# Reading a nanobody interface, change by change

The starting design is a nanobody set against a mostly helical surface of a DUF7708 domain-containing protein from Colletotrichum.

Target: MNPSSQSNAGFQRAATKFKQSISKTLWDQFACDSNSLSSLNIEIKAIQKSHGEKGSLRNMARLGKFIEAMSQFGKVIEVFVNASEFVCFVWGPMKFLLGVAKTHLDTFDKLLDAYDQIGSAIPGHLLHKDMFREHQNLKVILEDYYSDVLQFHAEALKVLGRSR

Starting nanobody: QVQLQESGGGLVQAGGSLRLSCAASGSSLSIPVMGWYRQAPGKEREFVAAIFDDGDTEYADSVKGRFTISRDNAKNTVYLQMNSLKPEDTAVYYCAVIVLGPYTKYYWGQGTQVTVSS

Predicted starting complex, target first:
């Protein structure tokens, strides 16, 4: 058996499923984007500025928990999902979805609430490196969470990535 | 279409300073975000700094306190003042214009080499 395929198979399955659910054009956008968290923060600031300080748009703080959770999560799983991959599956889609949704205020508000809920759902103790040494099943929990994040992005892109 | 021209790169000793400039021209004269990225040999292009048309700024953690971005909206020109330079800052520095929308678009200059000798 290939140890590499057995050790990160769940992360790879989630990534493959996500890639298969989106168009090549969108994937190339995410993969070719030199995005970092700083680049996402530029998009967030720009959205706030373009819509002013109106109430629903000021509530961009709902992204804070998700962004912090994903920053720590990315470091925790970096041996299975390198930084470039994490950008393509997490930061890139998030930046795109925020950009598309910003012109549809009701949809945008729902997207922010969803990110707040997802960021709040990860148990904080799983974001510490020391837990890996003590829990044989931690990897499976992290794989399932990663899969859930990617599934959310796939469904959101299906709804928001099409113009009608 | 936006055309970008960088200048100000060069060789400098560690601890020294350089000032990069980039002028933007073209049909997109109302530019909401301008910035700088860099790419060292064998590495991915990384964010350095950005500035909005209202003067608000964003910096990578690795350059905070050492680099200052500014812009002249009348000239559509962005500047990067780089102080306390380190060998790790050695890279090709790219000027960027960032056009926001449903699909954020980046326009890139050709780059200017910055080399920091130890």
């Amino acid at each position: 058996m290939n140890p590499s395929s057995q050790s990160n198979a769940g992360f790879q399955r989630a990534a493959t499923k996500f890639k298969q659910s989106i168009s090549k054009t969108l994937w190339d956008q995410f993969a070719c984007d030199s995005n970092s968290l700083s680049s996402l923060n530029i998009e967030i600031k720009a959205i706030q500025k373009s819509h002013g300080e109106k109430g629903s748009l000021r509530n961009m703080a709902r992204l804070g928990k998700f962004i912090e959770a994903m920053s720590q999560f990315g470091k925790v799983i970096e041996v299975f999902v390198n930084a470039s991959e994490f950008v393509c599956f997490v930061w890139g889609p998030m930046k795109f979805l925020l950009g598309v949704a910003k012109t549809h205020l009701d949809t945008f508000d729902k997207l922010l609430d969803a990110y707040d809920q997802i960021g709040s759902a990860i148990p904080g103790h799983l974001l510490h490196k020391d837990m890996f040494r003590e829990h044989q099943n931690l990897k499976v929990i992290l794989e399932d969470y990663y899969s859930d994040v990617l599934q959310f992005h796939a469904e959101a892109l299906k709804v928001l990535g099409r113009s009608r | 279409q936006v055309q970008l021209q960088e200048s100000g790169g060069g060789l400098v000793q560690a601890g020294g300073s350089l000032r990069l400039s980039c002028a933007a021209s073209g049909s997109s004269l109302s530019i909401p975000v301008m910035g700088w990225y860099r790419q060292a040999p064998g590495k991915e292009r990384e964010f350095v700094a950005a500035i909005f048309d209202d003067g608000d700024t964003e910096y990578a953690d690795s350059v905070k306190g050492r680099f200052t971005i500014s812009r002249d909206n009348a000239k559509n020109t962005v500047y990067l003042q780089m102080n306390s330079l380190k060998p790790e800052d050695t890279a090709v520095y790219y000027c960027a214009v960032i056009v926001l929308g449903p699909y954020t678009k980046y326009y890139w200059g050709q780059g200017t080499q910055v080399t920091v000798s130890s």

Residues are numbered sequentially along each chain, not by an antibody scheme. Every structure and every effect on binding here is computed, not measured.

The nanobody's CDR2 lays F52 across target I42, K45, A46 and K49, while its D54, D56 and E58 form salt bridges with those lysines. Framework F47 rests on target S38 and I42, and CDR3 reaches target E43, A46, K95 and F96. Each mutant is compared with the reference, the best design so far.

## 1. Positions 98 and 100

Q: In CDR3, I98 leans on target I42 and L100 on target A46. What comes of I to L at position 98 and L to F at position 100?

A: The mutant is a better predicted binder and becomes the reference. The pose shifts: L98 meets target E43, and F100 spreads over target A46, I47, S50 and K102. The broad ring may cover more surface, though neither change is tested alone.

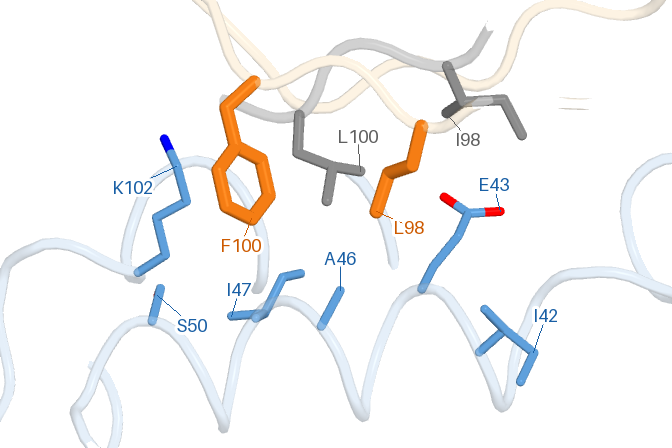
L100F and I98L near target I42, E43, A46 and I47, with old side chains gray, new ones orange and target residues blue. The close-ups each come from a single predicted structure, whose polar contacts are dashed; the description keeps to bonds found in a majority of the models.

## 2. Positions 33 and 104

Q: V33 in CDR1 touches target I42, and T104 in CDR3 grazes target I47, G99 and K102. How do V to L at position 33 and T to E at position 104 fare?

A: They give a far poorer predicted binder, which the model cannot place reliably. Leucine may crowd target I42, or glutamate may repel nearby target E43.

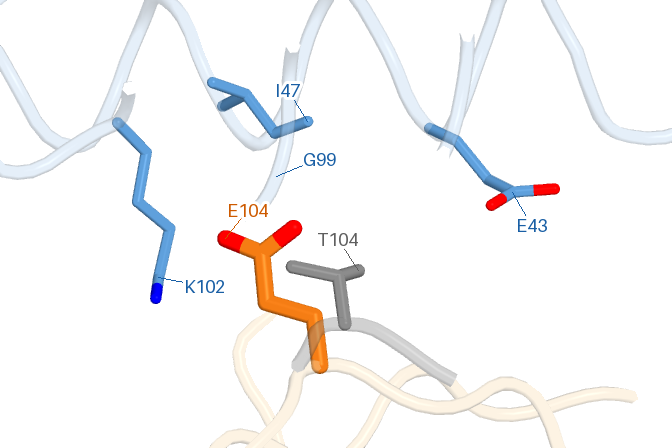
T104E, laid onto the earlier pose, near target E43, I47, G99 and K102.

## 3. Positions 58 and 102

Q: The binder's E58 touches target I42 and pairs with K45, while its P102 skims target R164. What about E to W at position 58 and P to Q at position 102?

A: This is a far poorer predicted binder, with no dependable pose. Tryptophan cannot form the salt bridge, and losing proline may loosen CDR3.

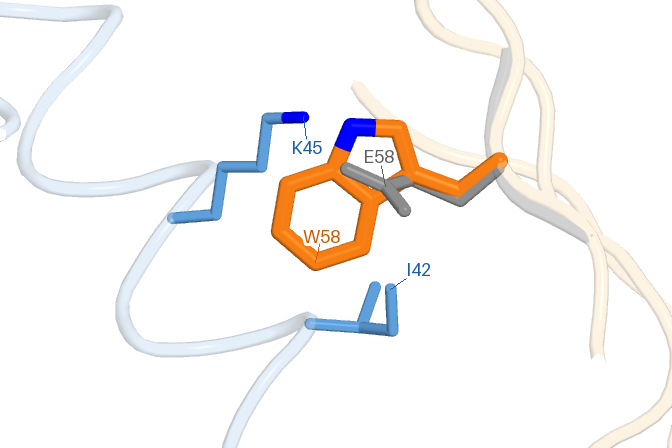
E58W, laid onto the earlier pose, beside target I42 and K45.

## 4. Positions 102 and 106

Q: In CDR3, P102 skims target R164, and Y106 lies against target S39 and E43. What follows P to A at position 102 and Y to V at position 106?

A: A poorer predicted binder results. A102 only brushes target V100, and V106 only brushes target E43. Valine may give up tyrosine's contacts without offering a polar group in return.

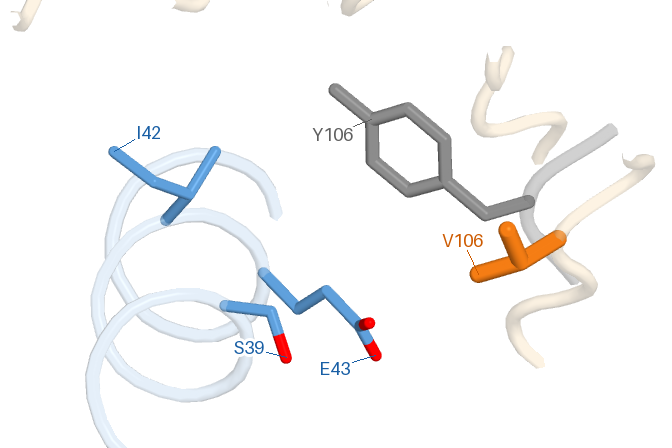
Y106V near target S39, I42 and E43.

## 5. Positions 98 and 104

Q: The binder's L98 contacts target E43, and its T104 grazes target I47, G99 and K102. Suppose we make L to V at position 98 and T to S at position 104?

A: The mutant is a far poorer predicted binder, and its placement is uncertain. Both side chains shrink, perhaps leaving CDR3 less well supported.

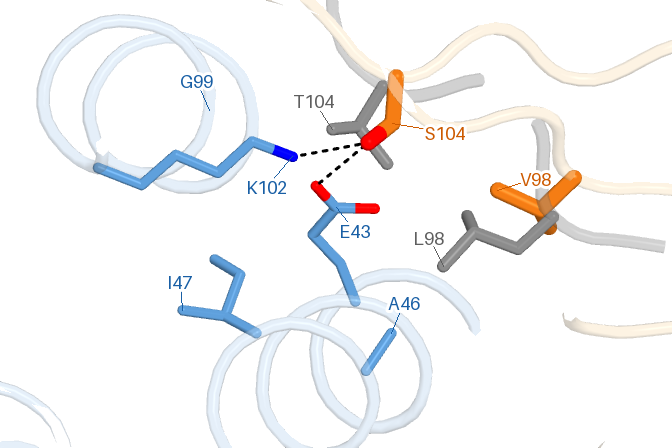
T104S and L98V near target E43, A46, I47 and K102.

## 6. Positions 103 and 106

Q: In CDR3, Y103 lightly touches target Q29 and R164, and Y106 lies against target S39 and E43. What do Y to S at position 103 and Y to T at position 106 do?

A: They make a better predicted binder, the new reference. S103 meets target V100, T106 hydrogen-bonds to target K95, and the binder's T104 gains contact with target E43. Shedding these rings may let the loop settle closer.

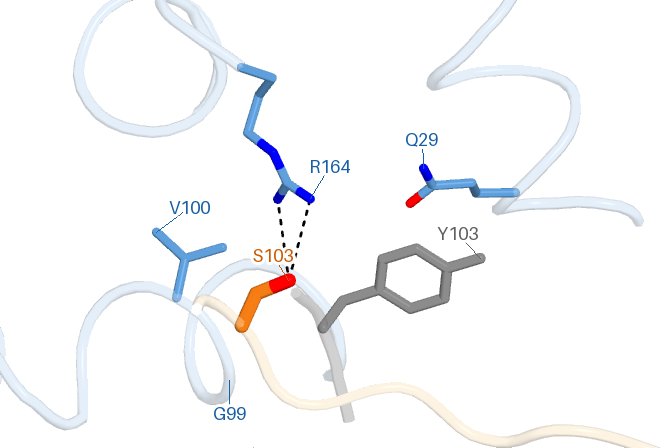
Y103S with target Q29, G99, V100 and R164.

## 7. Positions 52 and 56

Q: In CDR2, F52 covers target I42, K45, A46 and K49, and D56 pairs with both lysines. How about F to Q at position 52 and D to E at position 56?

A: The pair yields a far poorer predicted binder with no trustworthy pose. Glutamine lacks the flat nonpolar face, and glutamate may hold its charge too far out.

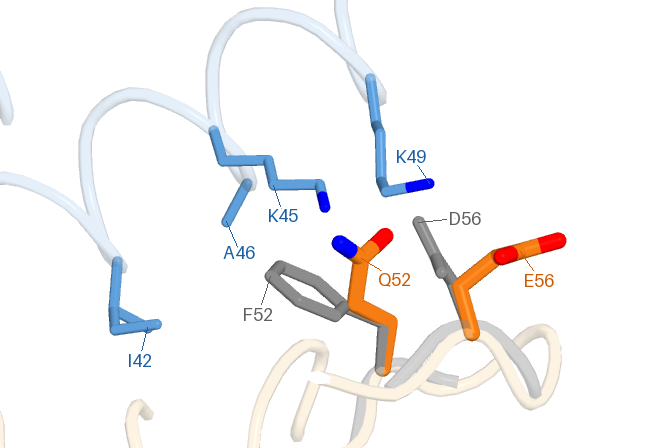
F52Q and D56E, laid onto the earlier pose, by target I42, K45, A46 and K49.

## 8. Positions 52 and 100

Q: The binder's F52 covers that same patch, and its F100 touches target A46, S50 and K102. What happens with F to W at position 52 and F to D at position 100?

A: The model finds a far poorer predicted binder and cannot settle its position. Tryptophan may be too large, or aspartate ill suited to lying against target A46.

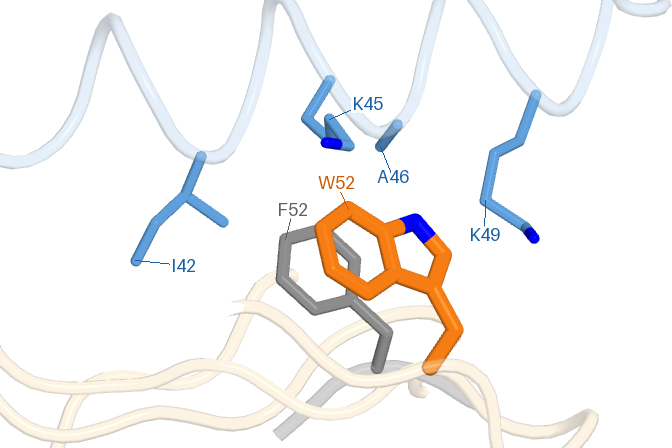
F52W with target I42, K45, A46 and K49.

## 9. Positions 54 and 100

Q: D54 in CDR2 pairs with target K49, and the binder's F100 touches target A46, S50 and K102. Where do D to V at position 54 and F to Y at position 100 lead?

A: To a far poorer predicted binder, without a reliable pose. Valine removes a charge partner, and tyrosine's hydroxyl may not fit.

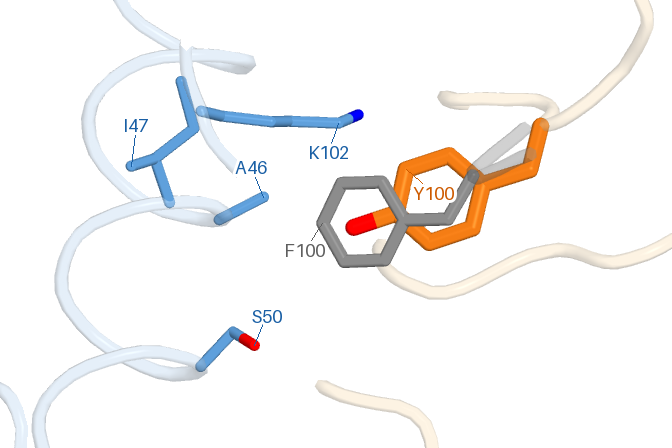
F100Y near target A46, I47, S50 and K102.

## 10. Positions 100 and 106

Q: In CDR3, F100 touches target A46, S50 and K102, and T106 hydrogen-bonds to target K95. What of F to H at position 100 and T to W at position 106?

A: The result is a far poorer predicted binder. In a shifted pose, W106 touches target I42 and hydrogen-bonds to target E43, but H100 finds no lasting partner and the binder's S103 and T104 lose contacts. The loop seems to trade away its hold around target G99 and V100.

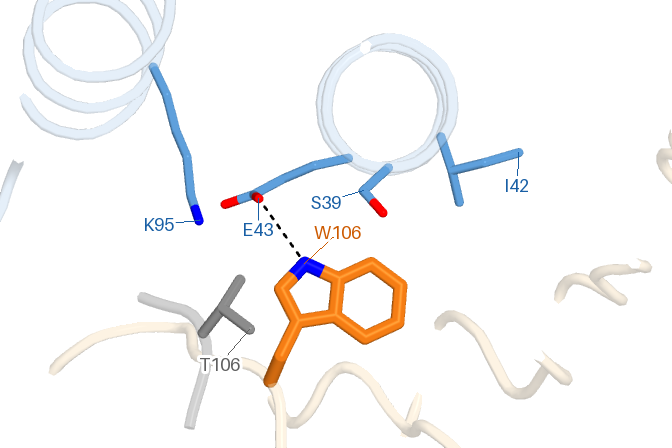
T106W among target S39, I42, E43 and K95.

## 11. Positions 54 and 58

Q: The binder's D54 pairs with target K49, and its E58 with target K45. How do D to E at position 54 and E to H at position 58 turn out?

A: This mutant is a far poorer predicted binder, and no clear pose emerges. Histidine gives up the negative charge, while the longer glutamate may misalign its salt bridge.

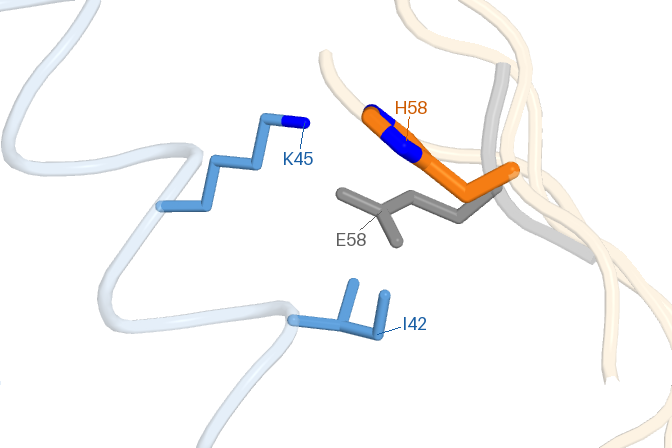
E58H, laid onto the earlier pose, beside target I42 and K45.

## 12. Positions 100 and 106

Q: The binder's F100 touches target A46, S50 and K102, and its T106 bonds to target K95. What if we restore the starting residues, F to L at position 100 and T to Y at position 106?

A: We get a poorer predicted binder. The pose shifts, Y106 returns to target S39 and E43, and L100 reaches only target A46. Leucine's smaller footprint may contribute.

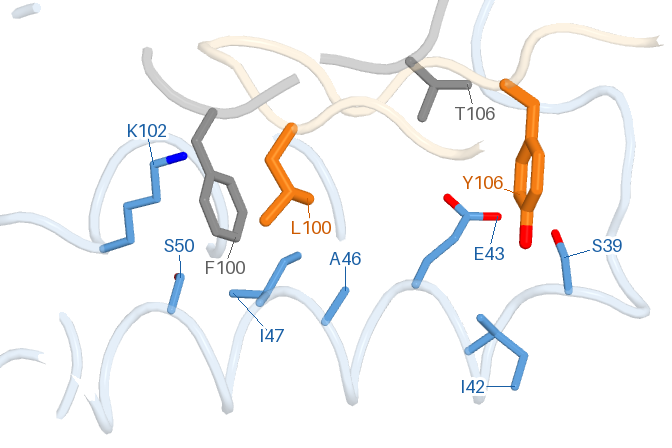
F100L and T106Y near target S39, E43, A46 and K102.

## 13. Positions 30 and 104

Q: S30 in CDR1 has no stable contact, and T104 in CDR3 rests on target E43 and G99. What is the effect of S to N at position 30 and T to N at position 104?

A: A better predicted binder emerges and takes over as the reference. N104 hydrogen-bonds to target E43 and K102, and the binder's G101 backbone also bonds to that lysine, although its T106 releases target K95. N30 has no stable contact either, so N104 is the likelier cause: an amide can both donate and accept hydrogen bonds.

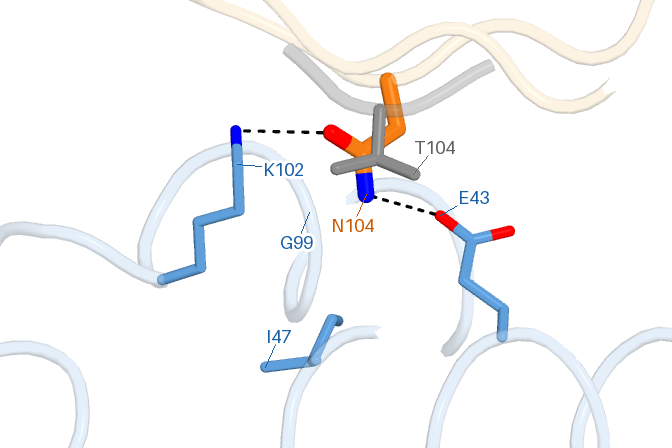
T104N among target E43, I47, G99 and K102.

## 14. Positions 56 and 98

Q: The binder's D56 pairs with target K45 and K49, and its L98 contacts target E43. What do D to F at position 56 and L to G at position 98 bring?

A: A far poorer predicted binder, which cannot be docked with confidence. Phenylalanine cannot balance the lysines, and glycine may leave a gap.

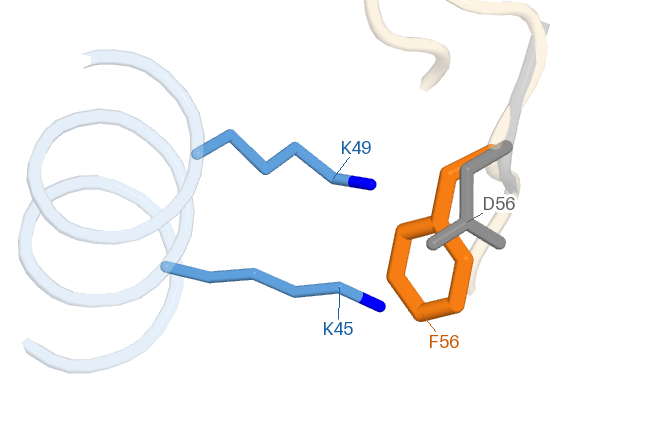
D56F, laid onto the earlier pose, near target K45 and K49.

## 15. Positions 98 and 101

Q: In CDR3, L98 contacts target E43, and the G101 backbone bonds to target K102. How do L to V at position 98 and G to N at position 101 compare?

A: Together they make a poorer predicted binder. V98 hardly reaches target E43, and N101 has no persistent contact. Valine may be too short, and the backbone bond may depend on glycine's flexibility.

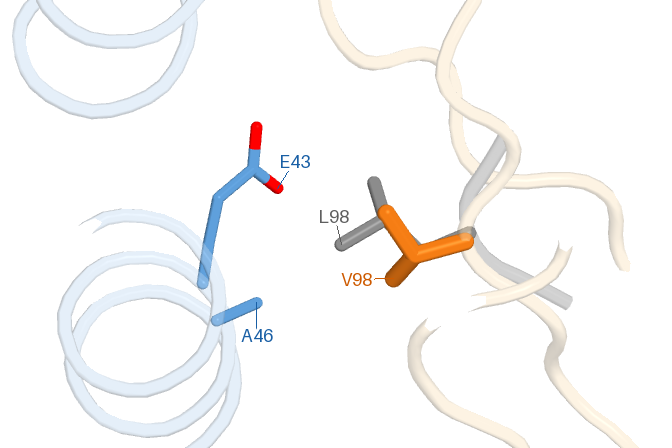
L98V near target E43 and A46.

## 16. Positions 98 and 104

Q: The binder's L98 contacts target E43, and its N104 bonds to target E43 and K102. What results from L to N at position 98 and N to F at position 104?

A: The mutant is a far poorer predicted binder. N98 still meets target E43, and F104 lies against target I47. The ring cannot replace the amide's hydrogen bonds, which probably matters.

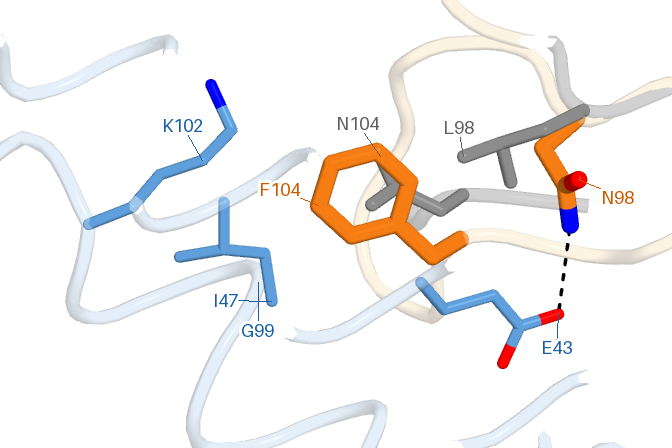
N104F and L98N, with the old binder laid onto the new pose, near target E43, I47, G99 and K102.

## What this target wants

Mutant 13 is the best overall, a far better predicted binder than the start, with a confidently modelled interface. It carries N30, L98, F100, S103, N104 and T106.

Final nanobody: QVQLQESGGGLVQAGGSLRLSCAASGSSLNIPVMGWYRQAPGKEREFVAAIFDDGDTEYADSVKGRFTISRDNAKNTVYLQMNSLKPEDTAVYYCAVLVFGPSNKTYWGQGTQVTVSS

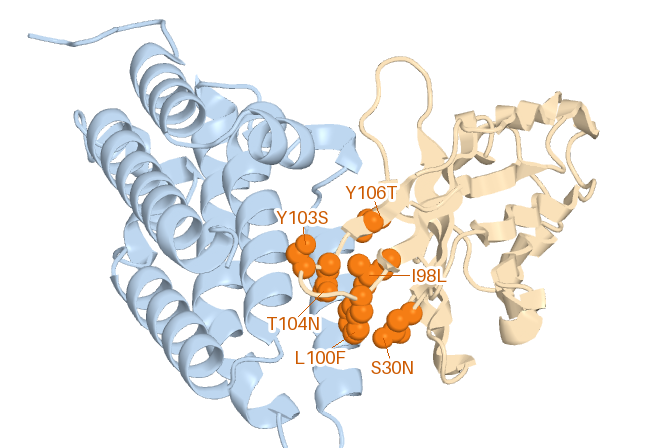
The final complex, with the target pale blue, the binder pale orange and side chains that differ from the start as orange spheres.

Because changes came in pairs, each single-position lesson is an inference. In CDR2, the predictions favor F52 over target I42 and A46, with acidic D54, D56 and E58 facing target K45 and K49. Framework F47 adds cover on target I42.

In CDR3, they favor leucine at 98 against target E43, phenylalanine at 100 over target A46 and I47, and glycine at 101. Asparagine suits position 104, between target E43 and K102, and small polar residues suit 103 and 106.

The predictions argue against shrinking the binder's L98, replacing its F100, or putting an acid or a ring at its position 104. They also discourage disturbing the CDR2 contacts: every mutant that did so, even by swapping aspartate for glutamate, is a far poorer predicted binder.